# Changes to a nanobody designed against RelE

The target was the addiction module toxin RelE from *Paenibacillus*.

Target sequence: MFKVIVYEDDQGYSPFEKFYNELDEKARTDKSARGLIKKLNYCIGILSEGGTRAGEKFTKHIQGKLWELRPDDHRVFFFLWNGNHIVLLHSFRKETKKTPKAEIEKAQRELEDWVSRHGH

Starting nanobody, numbered sequentially along the chain: EVQLVESGGGLVQAGGSLRLSCAASGFVIKNPNMGWYRQAPGKQRVVVASITNHGGTEYPDSVKGRFTISRDNAKNTVYLQMNSLKPEDTAVYYCAKHSLKNLVVEEHWGQGTQVTVSS

This is the structural model for those sequences.
Amino acid sequence: MFKVIVYEDDQGYSPFEKFYNELDEKARTDKSARGLIKKLNYCIGILSEGGTRAGEKFTKHIQGKLWELRPDDHRVFFFLWNGNHIVLLHSFRKETKKTPKAEIEKAQRELEDWVSRHGH
Amino acid sequence: EVQLVESGGGLVQAGGSLRLSCAASGFVIKNPNMGWYRQAPGKQRVVVASITNHGGTEYPDSVKGRFTISRDNAKNTVYLQMNSLKPEDTAVYYCAKHSLKNLVVEEHWGQGTQVTVSS
Repeated sequence: MFKVIVYEDDQGYSPFEKFYNELDEKARTDKSARGLIKKLNYCIGILSEGGTRAGEKFTKHIQGKLWELRPDDHRVFFFLWNGNHIVLLHSFRKETKKTPKAEIEKAQRELEDWVSRHGH
Repeated sequence: EVQLVESGGGLVQAGGSLRLSCAASGFVIKNPNMGWYRQAPGKQRVVVASITNHGGTEYPDSVKGRFTISRDNAKNTVYLQMNSLKPEDTAVYYCAKHSLKNLVVEEHWGQGTQVTVSS
């Protein structure tokens, strides 16, 4: 079992928390948002059970310590931290086959920021 | 204090049905996401049903069409209806609360209920 936590920067801002809260609010009235949030919660549950062992249906290695979670047409970057923790970084909607380099670079900066403030 | 108590497990013949219950206290079940998990001897705990605060459900392929998660907010209880049971469904079944609050996925688990499916 893994403890799932969410990245925040040195100002207390979390891109994933903002995304999740906006999605949860939208799901009150929007069927597409309800579809996404149910898949997202299911994928997070799978991630907490097996981490990166969940298989390529749910997770994909990107580079170094960086991984992505794959709910529908969205991606959530994460990394394993402190032995049994998973840190969710940010999400984006995938509109092409390849994960955009800019999103990977952003996630890498978030990962490095977290580690610089909390250790490995 | 959050508590989850599973009940309804037991011994059942293959092809049979069981309904598991998860009584919650210390919180209102309509707000968090809930799930059922199972753990067979020597295996990892795996999700078998999830339900969101918006009522959306998901199941792995191994139980889809046979298992149904539901929620009764008036009784503060989550259910798992298990039909067409197979010996492979033999496991301890756990109810769990999951919510993303304050940058943490909060997890609370029940003690589990044994389900044994005989061939």

All structures and outcomes described here were predicted by computation, and none was measured.

## 1. N53D and G56A

Both changes lay in the nanobody's CDR2 loop, where N53 hydrogen-bonded to target D24 and G56 grazed target K38. By the model, the variant was far less likely to bind than the starting design, which remained the parent sequence. It could not be placed reliably on the target. An aspartate may have repelled the acidic D24, although the effects of the two changes were not separated.

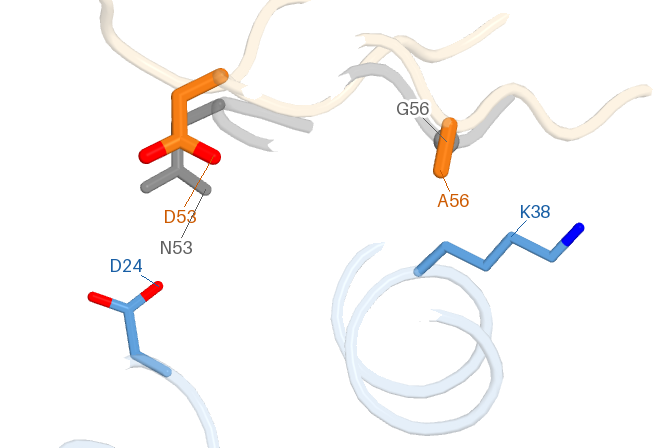
N53D and G56A overlaid on the parent pose near target D24 and K38, with old side chains gray, new ones orange and target residues blue. Each close-up shows one of several predicted models, with close polar atoms joined by dashes; the text goes by what most predictions agree on, which may be fewer bonds.

## 2. H54G

H54 in CDR2 hydrogen-bonded to the side chain and backbone of target D24 and rested against target D24, A27, R28 and R34. Glycine made predicted binding far less likely, and the change was dropped. No dependable complex emerged, plausibly because removing the ring removed both its packing and its hydrogen bonds.

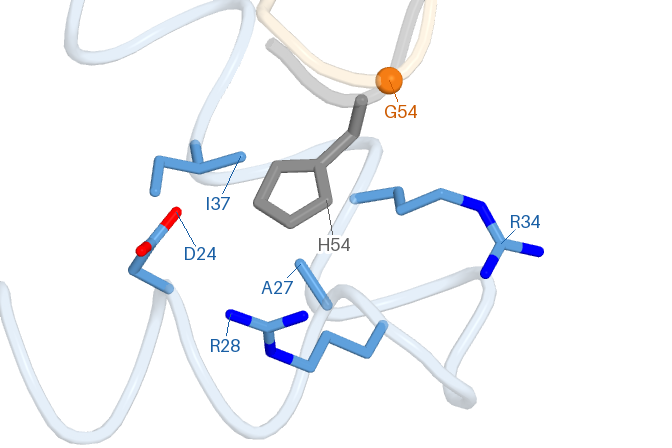
H54G overlaid on the parent pose, with target D24, A27, R28, R34 and I37.

## 3. G56D

This change added an acidic side chain at CDR2 G56, which lay just within reach of target K38. The model rated the variant far less likely to bind than the parent sequence, and its position on the target was uncertain. Despite the nearby positive charge, the loop may have needed glycine's small size or backbone freedom.

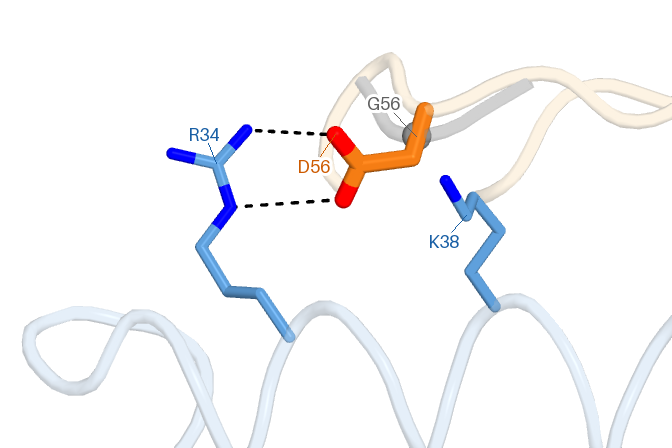
G56D with target R34 and K38.

## 4. H54L

Leucine replaced the CDR2 histidine that bonded to target D24 and lay against target A27, R28 and R34. Binding was computed to be far less likely, and H54 stayed. The variant had no reliable pose. Leucine offers bulk but no side-chain hydrogen bonds, suggesting that the site depended on histidine's polarity or flat shape.

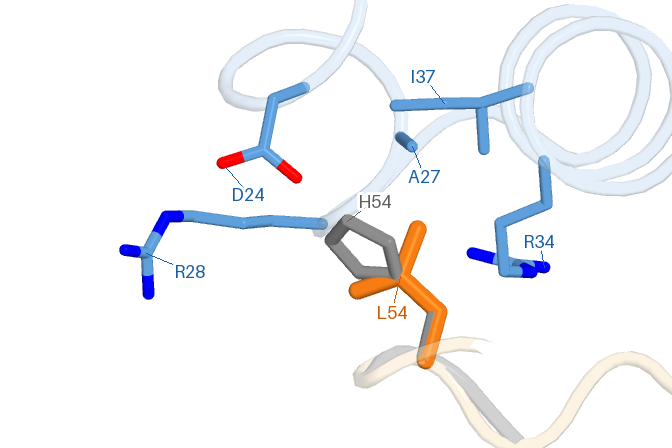
H54L overlaid on the parent pose, with target D24, A27, R28, R34 and I37.

## 5. N53R

Arginine replaced CDR2 N53, a neutral hydrogen-bond partner of target D24. The variant was more likely to bind, by the model, and became the parent sequence. R53 formed a salt bridge with D24. Charge attraction probably explained the gain, consistent with the opposite result for the variant containing aspartate here.

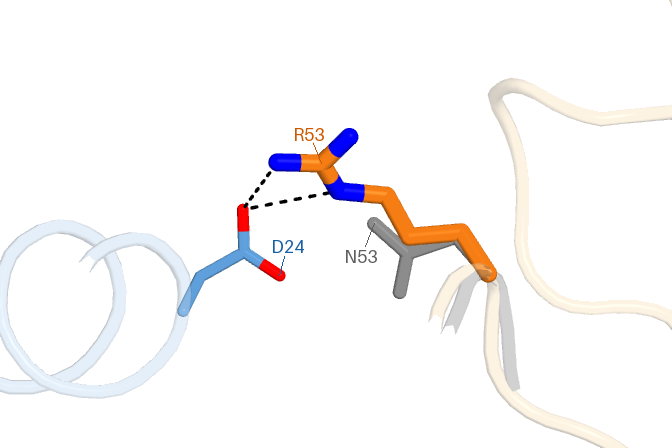
N53R with target D24.

## 6. G56P

Proline was placed at CDR2 G56, which had only marginal contact with target K38. The model found this variant less likely to bind, so glycine was retained. P56 packed against target R34 and K38, but nanobody E58 lost its packing against target K39. As with the other replacements here, restricting the glycine backbone may have been costly.

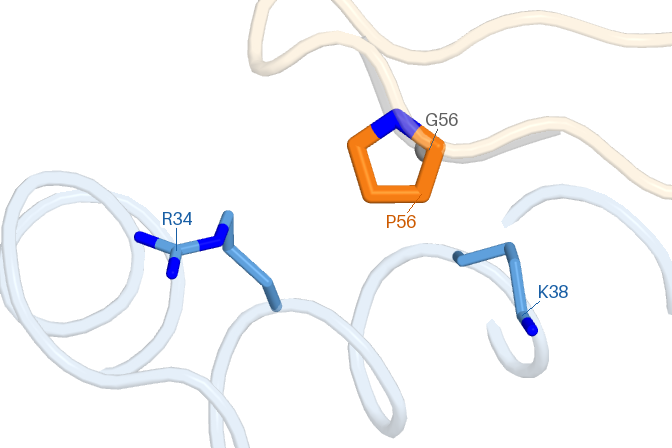
G56P with target R34 and K38.

## 7. E107F

In CDR3, E107 hydrogen-bonded to target S48. Phenylalanine lowered the predicted likelihood of binding, and the parent sequence was unchanged. The ring lay against target G45 in the same helix. In this sequence, that packing apparently did not make up for the lost hydrogen bond.

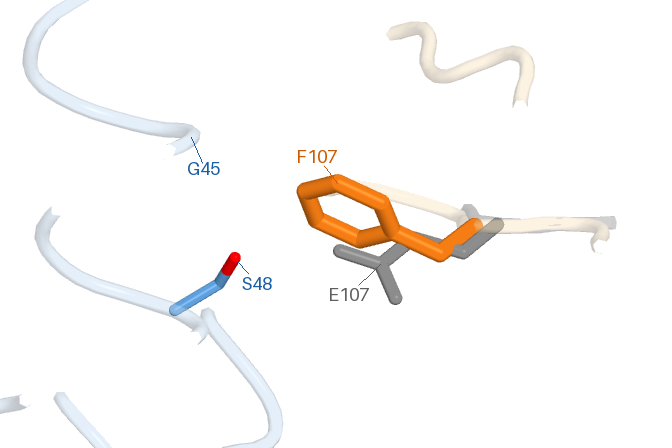
E107F with target G45 and S48.

## 8. L100I and L103Y

In CDR3, L100 touched target Y20, while L103 paired its backbone with target V6 and packed against V6, E8 and E17. The double variant was modelled as less likely to bind and was set aside. Those contacts persisted, with I100 also reaching target F16, and Y103 touching target S14 and hydrogen-bonding to the backbone of target G12. The contacts did not explain the decline, and neither change was tested alone.

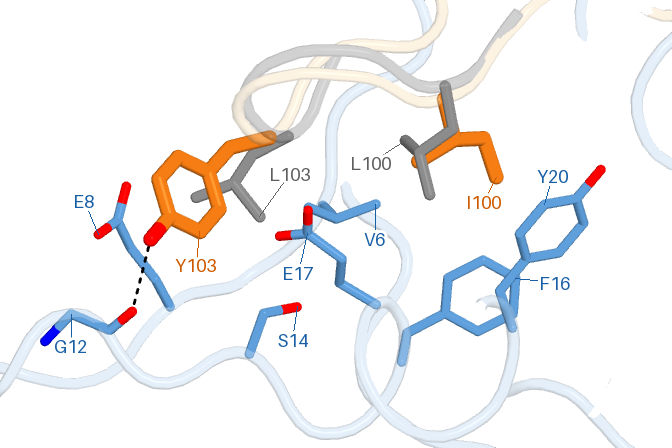
L100I and L103Y with target V6, E8, G12, S14, F16, E17 and Y20.

## 9. L100P

Proline replaced the CDR3 leucine resting on target Y20. According to the model, binding became far less likely, and L100 was kept. No trustworthy arrangement was obtained. Proline may have distorted the loop as well as shortening its reach toward Y20.

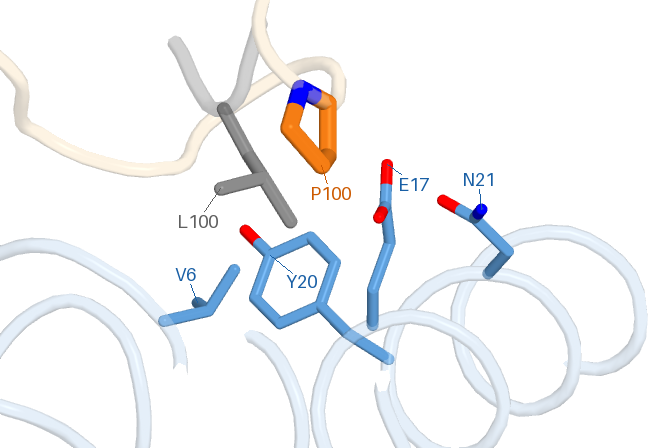
L100P with target V6, E17, Y20 and N21.

## 10. L103N

This change put a polar amide at CDR3 L103, which lay against target V6, E8 and E17. The variant was predicted to be far less likely to bind and was discarded. N103 kept the backbone bond and packing with V6 and hydrogen-bonded to E8, but no longer packed against E8 or E17. Nanobody N33 also lost its hydrogen bond to target N41, and nanobody E58 its salt bridge to target K38. Leucine's nonpolar shape seemed to matter more than the added hydrogen bond.

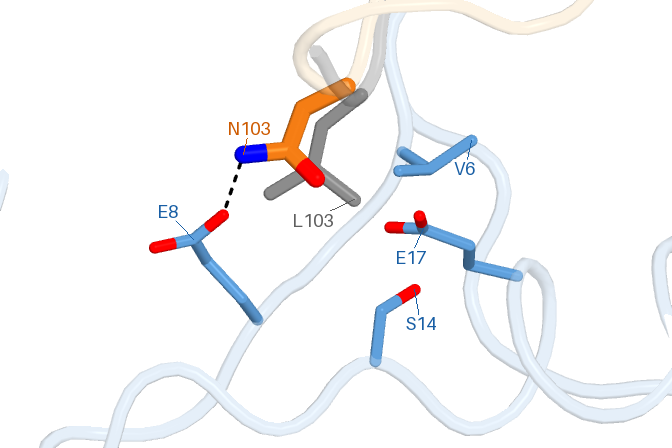
L103N with target V6, E8, S14 and E17.

## 11. S50N

S50 in CDR2 made only glancing contact with target N41 and Y42. With asparagine there, the model judged binding far less likely, and serine stayed. The complex was poorly defined, possibly because a larger side chain crowded the target helix.

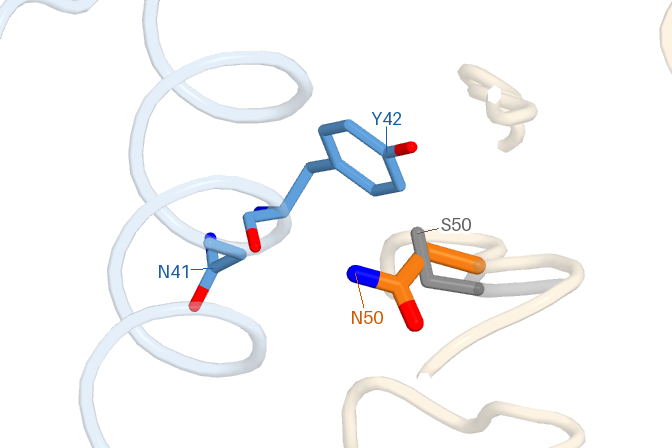
S50N with target N41 and Y42.

## 12. H98M and V105F

In CDR3, H98 had no consistent target contact, while V105 packed against target V4 and shared a backbone hydrogen bond with it. Together the changes made the nanobody far more likely to bind, by the model, and both joined N53R in the parent sequence. M98 contacted target N41 and I44. F105 preserved the V4 interactions and extended to target V6, F16, Y20, I44 and L88. The ring appeared to fill a hydrophobic pocket between the target's strands and helices, although this variant could not apportion the gain between the changes.

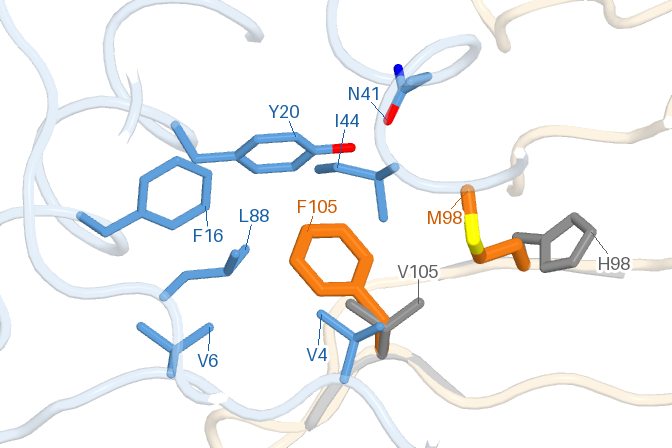
H98M and V105F with target V4, V6, F16, Y20, N41, I44 and L88.

## 13. E107F

This CDR3 change was repeated with M98 and F105 present. Here E107 hydrogen-bonded to target S48 but also sat near the like charge of target E49. The model rated the variant more likely to bind, and F107 was carried forward. The ring now packed against S48, whereas in variant 7 it had met target G45. Relief of charge repulsion and a different seating of the ring may explain why the same change had opposite effects.

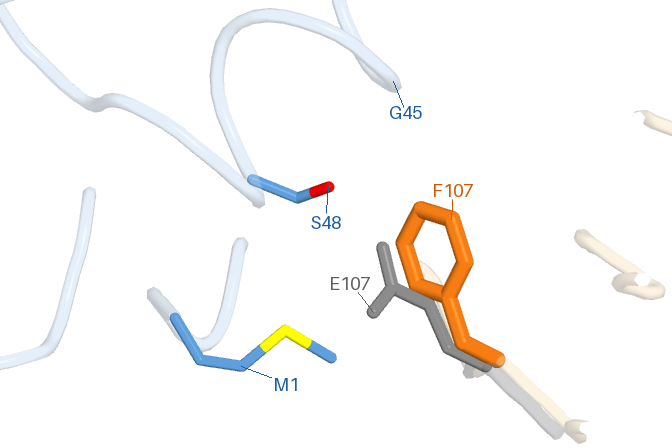
E107F with target M1, G45 and S48.

## 14. F105V

Valine was restored at CDR3 F105, whose ring contacted target V4, V6, F16, Y20, I44 and L88. Predicted binding became less likely, so F105 remained. V105 kept the backbone bond but reached only V4 and I44. Nanobody M98 lost contact with I44, and framework R45 lost its packing and salt bridge with target E49. This single reversal showed that phenylalanine itself contributed, probably by filling the pocket.

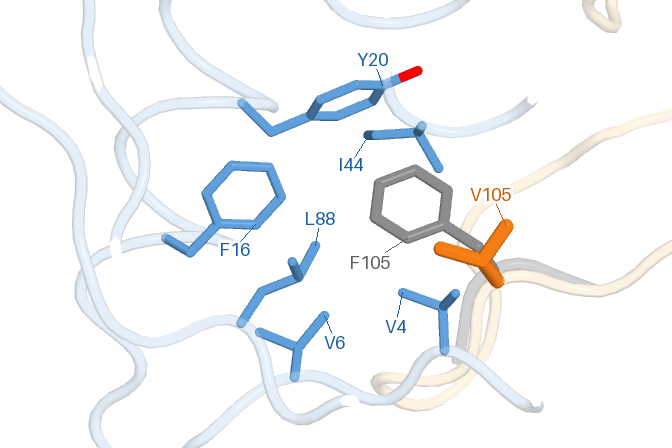
F105V with target V4, V6, F16, Y20, I44 and L88.

## 15. V104M and F105I

These CDR3 changes affected V104, which lay across target K3 and I5, and the pocket residue F105. The variant was less likely to bind in the model and was not retained. M104 touched only I5, while I105 kept the backbone bond and packed only against target V4 and I44. Nanobody R45 and M98 lost the same contacts as in variant 14. That resemblance suggested an underfilled pocket, though V104M may also have contributed.

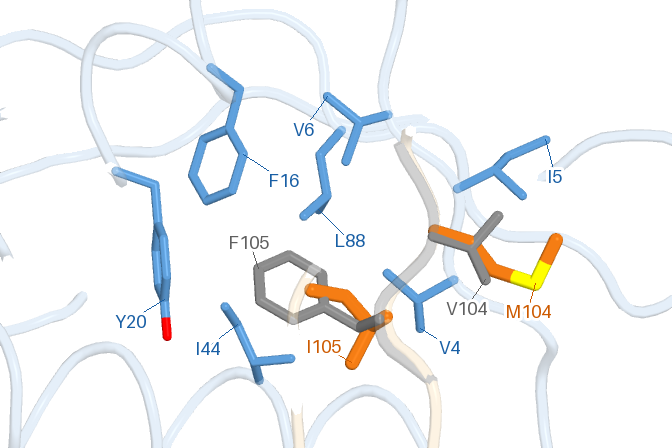
V104M and F105I with target V4, I5, V6, F16, Y20, I44 and L88.

## 16. S50Y and V104W

Large aromatic residues replaced CDR2 S50, which skimmed target Y42, and CDR3 V104, which touched target K3 and I5. The computed likelihood of binding fell far below that of the parent sequence. Y50 packed against target N41, and W104 against I5 alone. Nanobody N33 lost its bond to N41, and nanobody R45 separated from target E49, which gained a bond to the backbone of nanobody V47. Crowding at position 50 would fit variant 11, but the tryptophan could not be excluded as a cause.

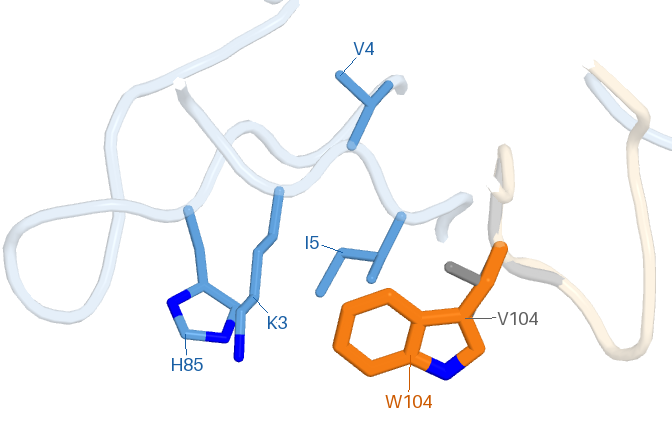
V104W with target K3, V4, I5 and H85.

## 17. H54N

Asparagine replaced CDR2 H54, which bonded to target D24 and packed against D24, A27, R28 and R34. The model considered binding less likely, and histidine was kept. N54 touched only A27 and R34, without the D24 hydrogen bonds. Nanobody R45 and M98 also lost contact with target E49 and I44, respectively. Taken with glycine and leucine, this suggested a need for both histidine's ring and its hydrogen bonding.

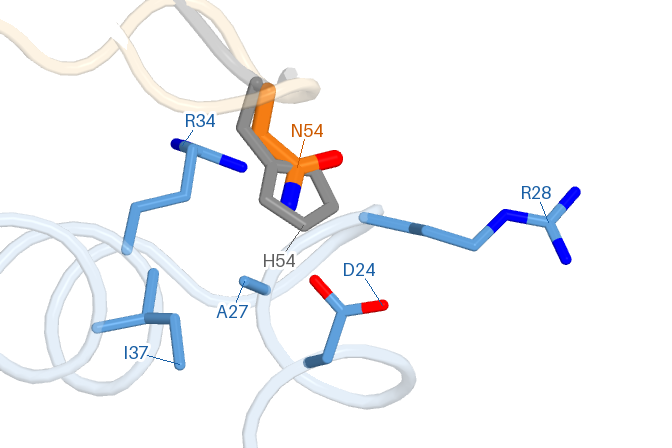
H54N with target D24, A27, R28, R34 and I37.

## 18. L100E and F105N

Polar residues replaced CDR3 L100, beside target Y20, and F105, in the hydrophobic pocket. This variant was far less likely to bind, by the model, and was dropped. E100 scarcely reached Y20, and N105 held no stable contact, even through its backbone. Nanobody R45 lost target E49 and nanobody M98 lost target N41, although nanobody V47 and N33, respectively, gained contacts there. Loss of hydrophobic packing was the probable cause.

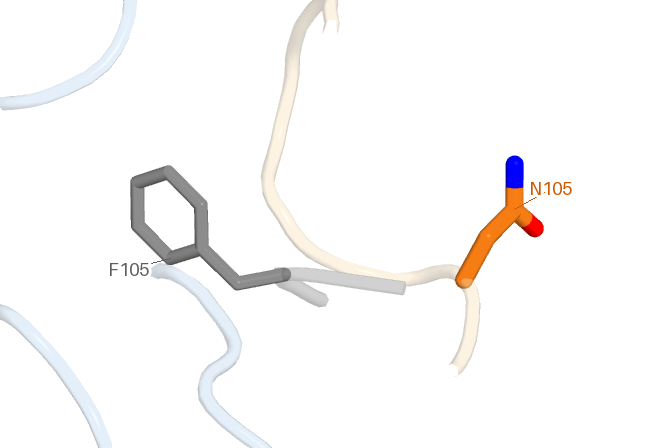
F105N, with the parent nanobody overlaid on the variant's pose.

## 19. T57E and V104Y

CDR2 T57 lightly touched target K38, and CDR3 V104 packed against target K3 and I5. The model found the variant about as likely to bind as the parent sequence, which was retained. E57 formed no salt bridge with K38, and Y104 kept valine's partners. Nanobody N33 gained packing against target N41, while nanobody H54 lost packing against target D24. Both changes seemed tolerated, although opposing effects could have cancelled.

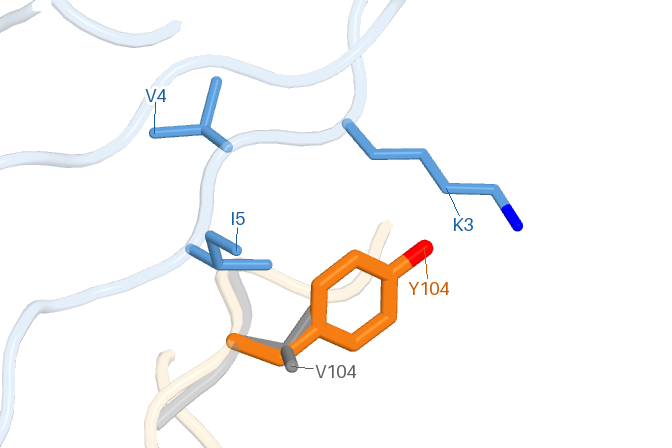
V104Y with target K3, V4 and I5.

## Final design and interface preferences

The best design was variant 13, carrying N53R, H98M, V105F and E107F. By the model, it was far more likely to bind than the starting design, and its interface was predicted with confidence.

Final sequence: EVQLVESGGGLVQAGGSLRLSCAASGFVIKNPNMGWYRQAPGKQRVVVASITRHGGTEYPDSVKGRFTISRDNAKNTVYLQMNSLKPEDTAVYYCAKMSLKNLVFEFHWGQGTQVTVSS

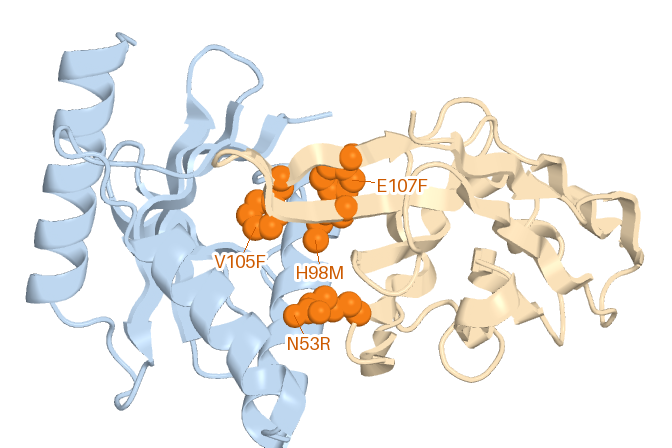
The final complex, with the target pale blue, the nanobody pale orange and side chains that differ from the start as orange spheres.

The predictions favored a CDR3 that paired its backbone with target V4 and V6 and placed phenylalanine at 105 in the adjoining hydrophobic pocket. Leucines were preferred at 100 and 103, while 104 appeared to accept valine or tyrosine. M98 packed against target N41 and I44 but was never tested alone, and F107 helped only with M98 and F105 present.

In CDR2, the predictions favored positively charged arginine at 53 and histidine at 54, both facing target D24, with serine at 50 and glycine at 56. Unvaried contacts included nanobody N33 with target Y20 and N41, nanobody E58 with target K38 and K39, and the framework with target Y42, I46 and E49.

The predictions argued against replacing nanobody H54, enlarging 50 or 56, or placing proline at 100, asparagine at 103 or a smaller residue at 105. Acidic residues at 53 and 100 were also disfavored, though each was tested only alongside another change.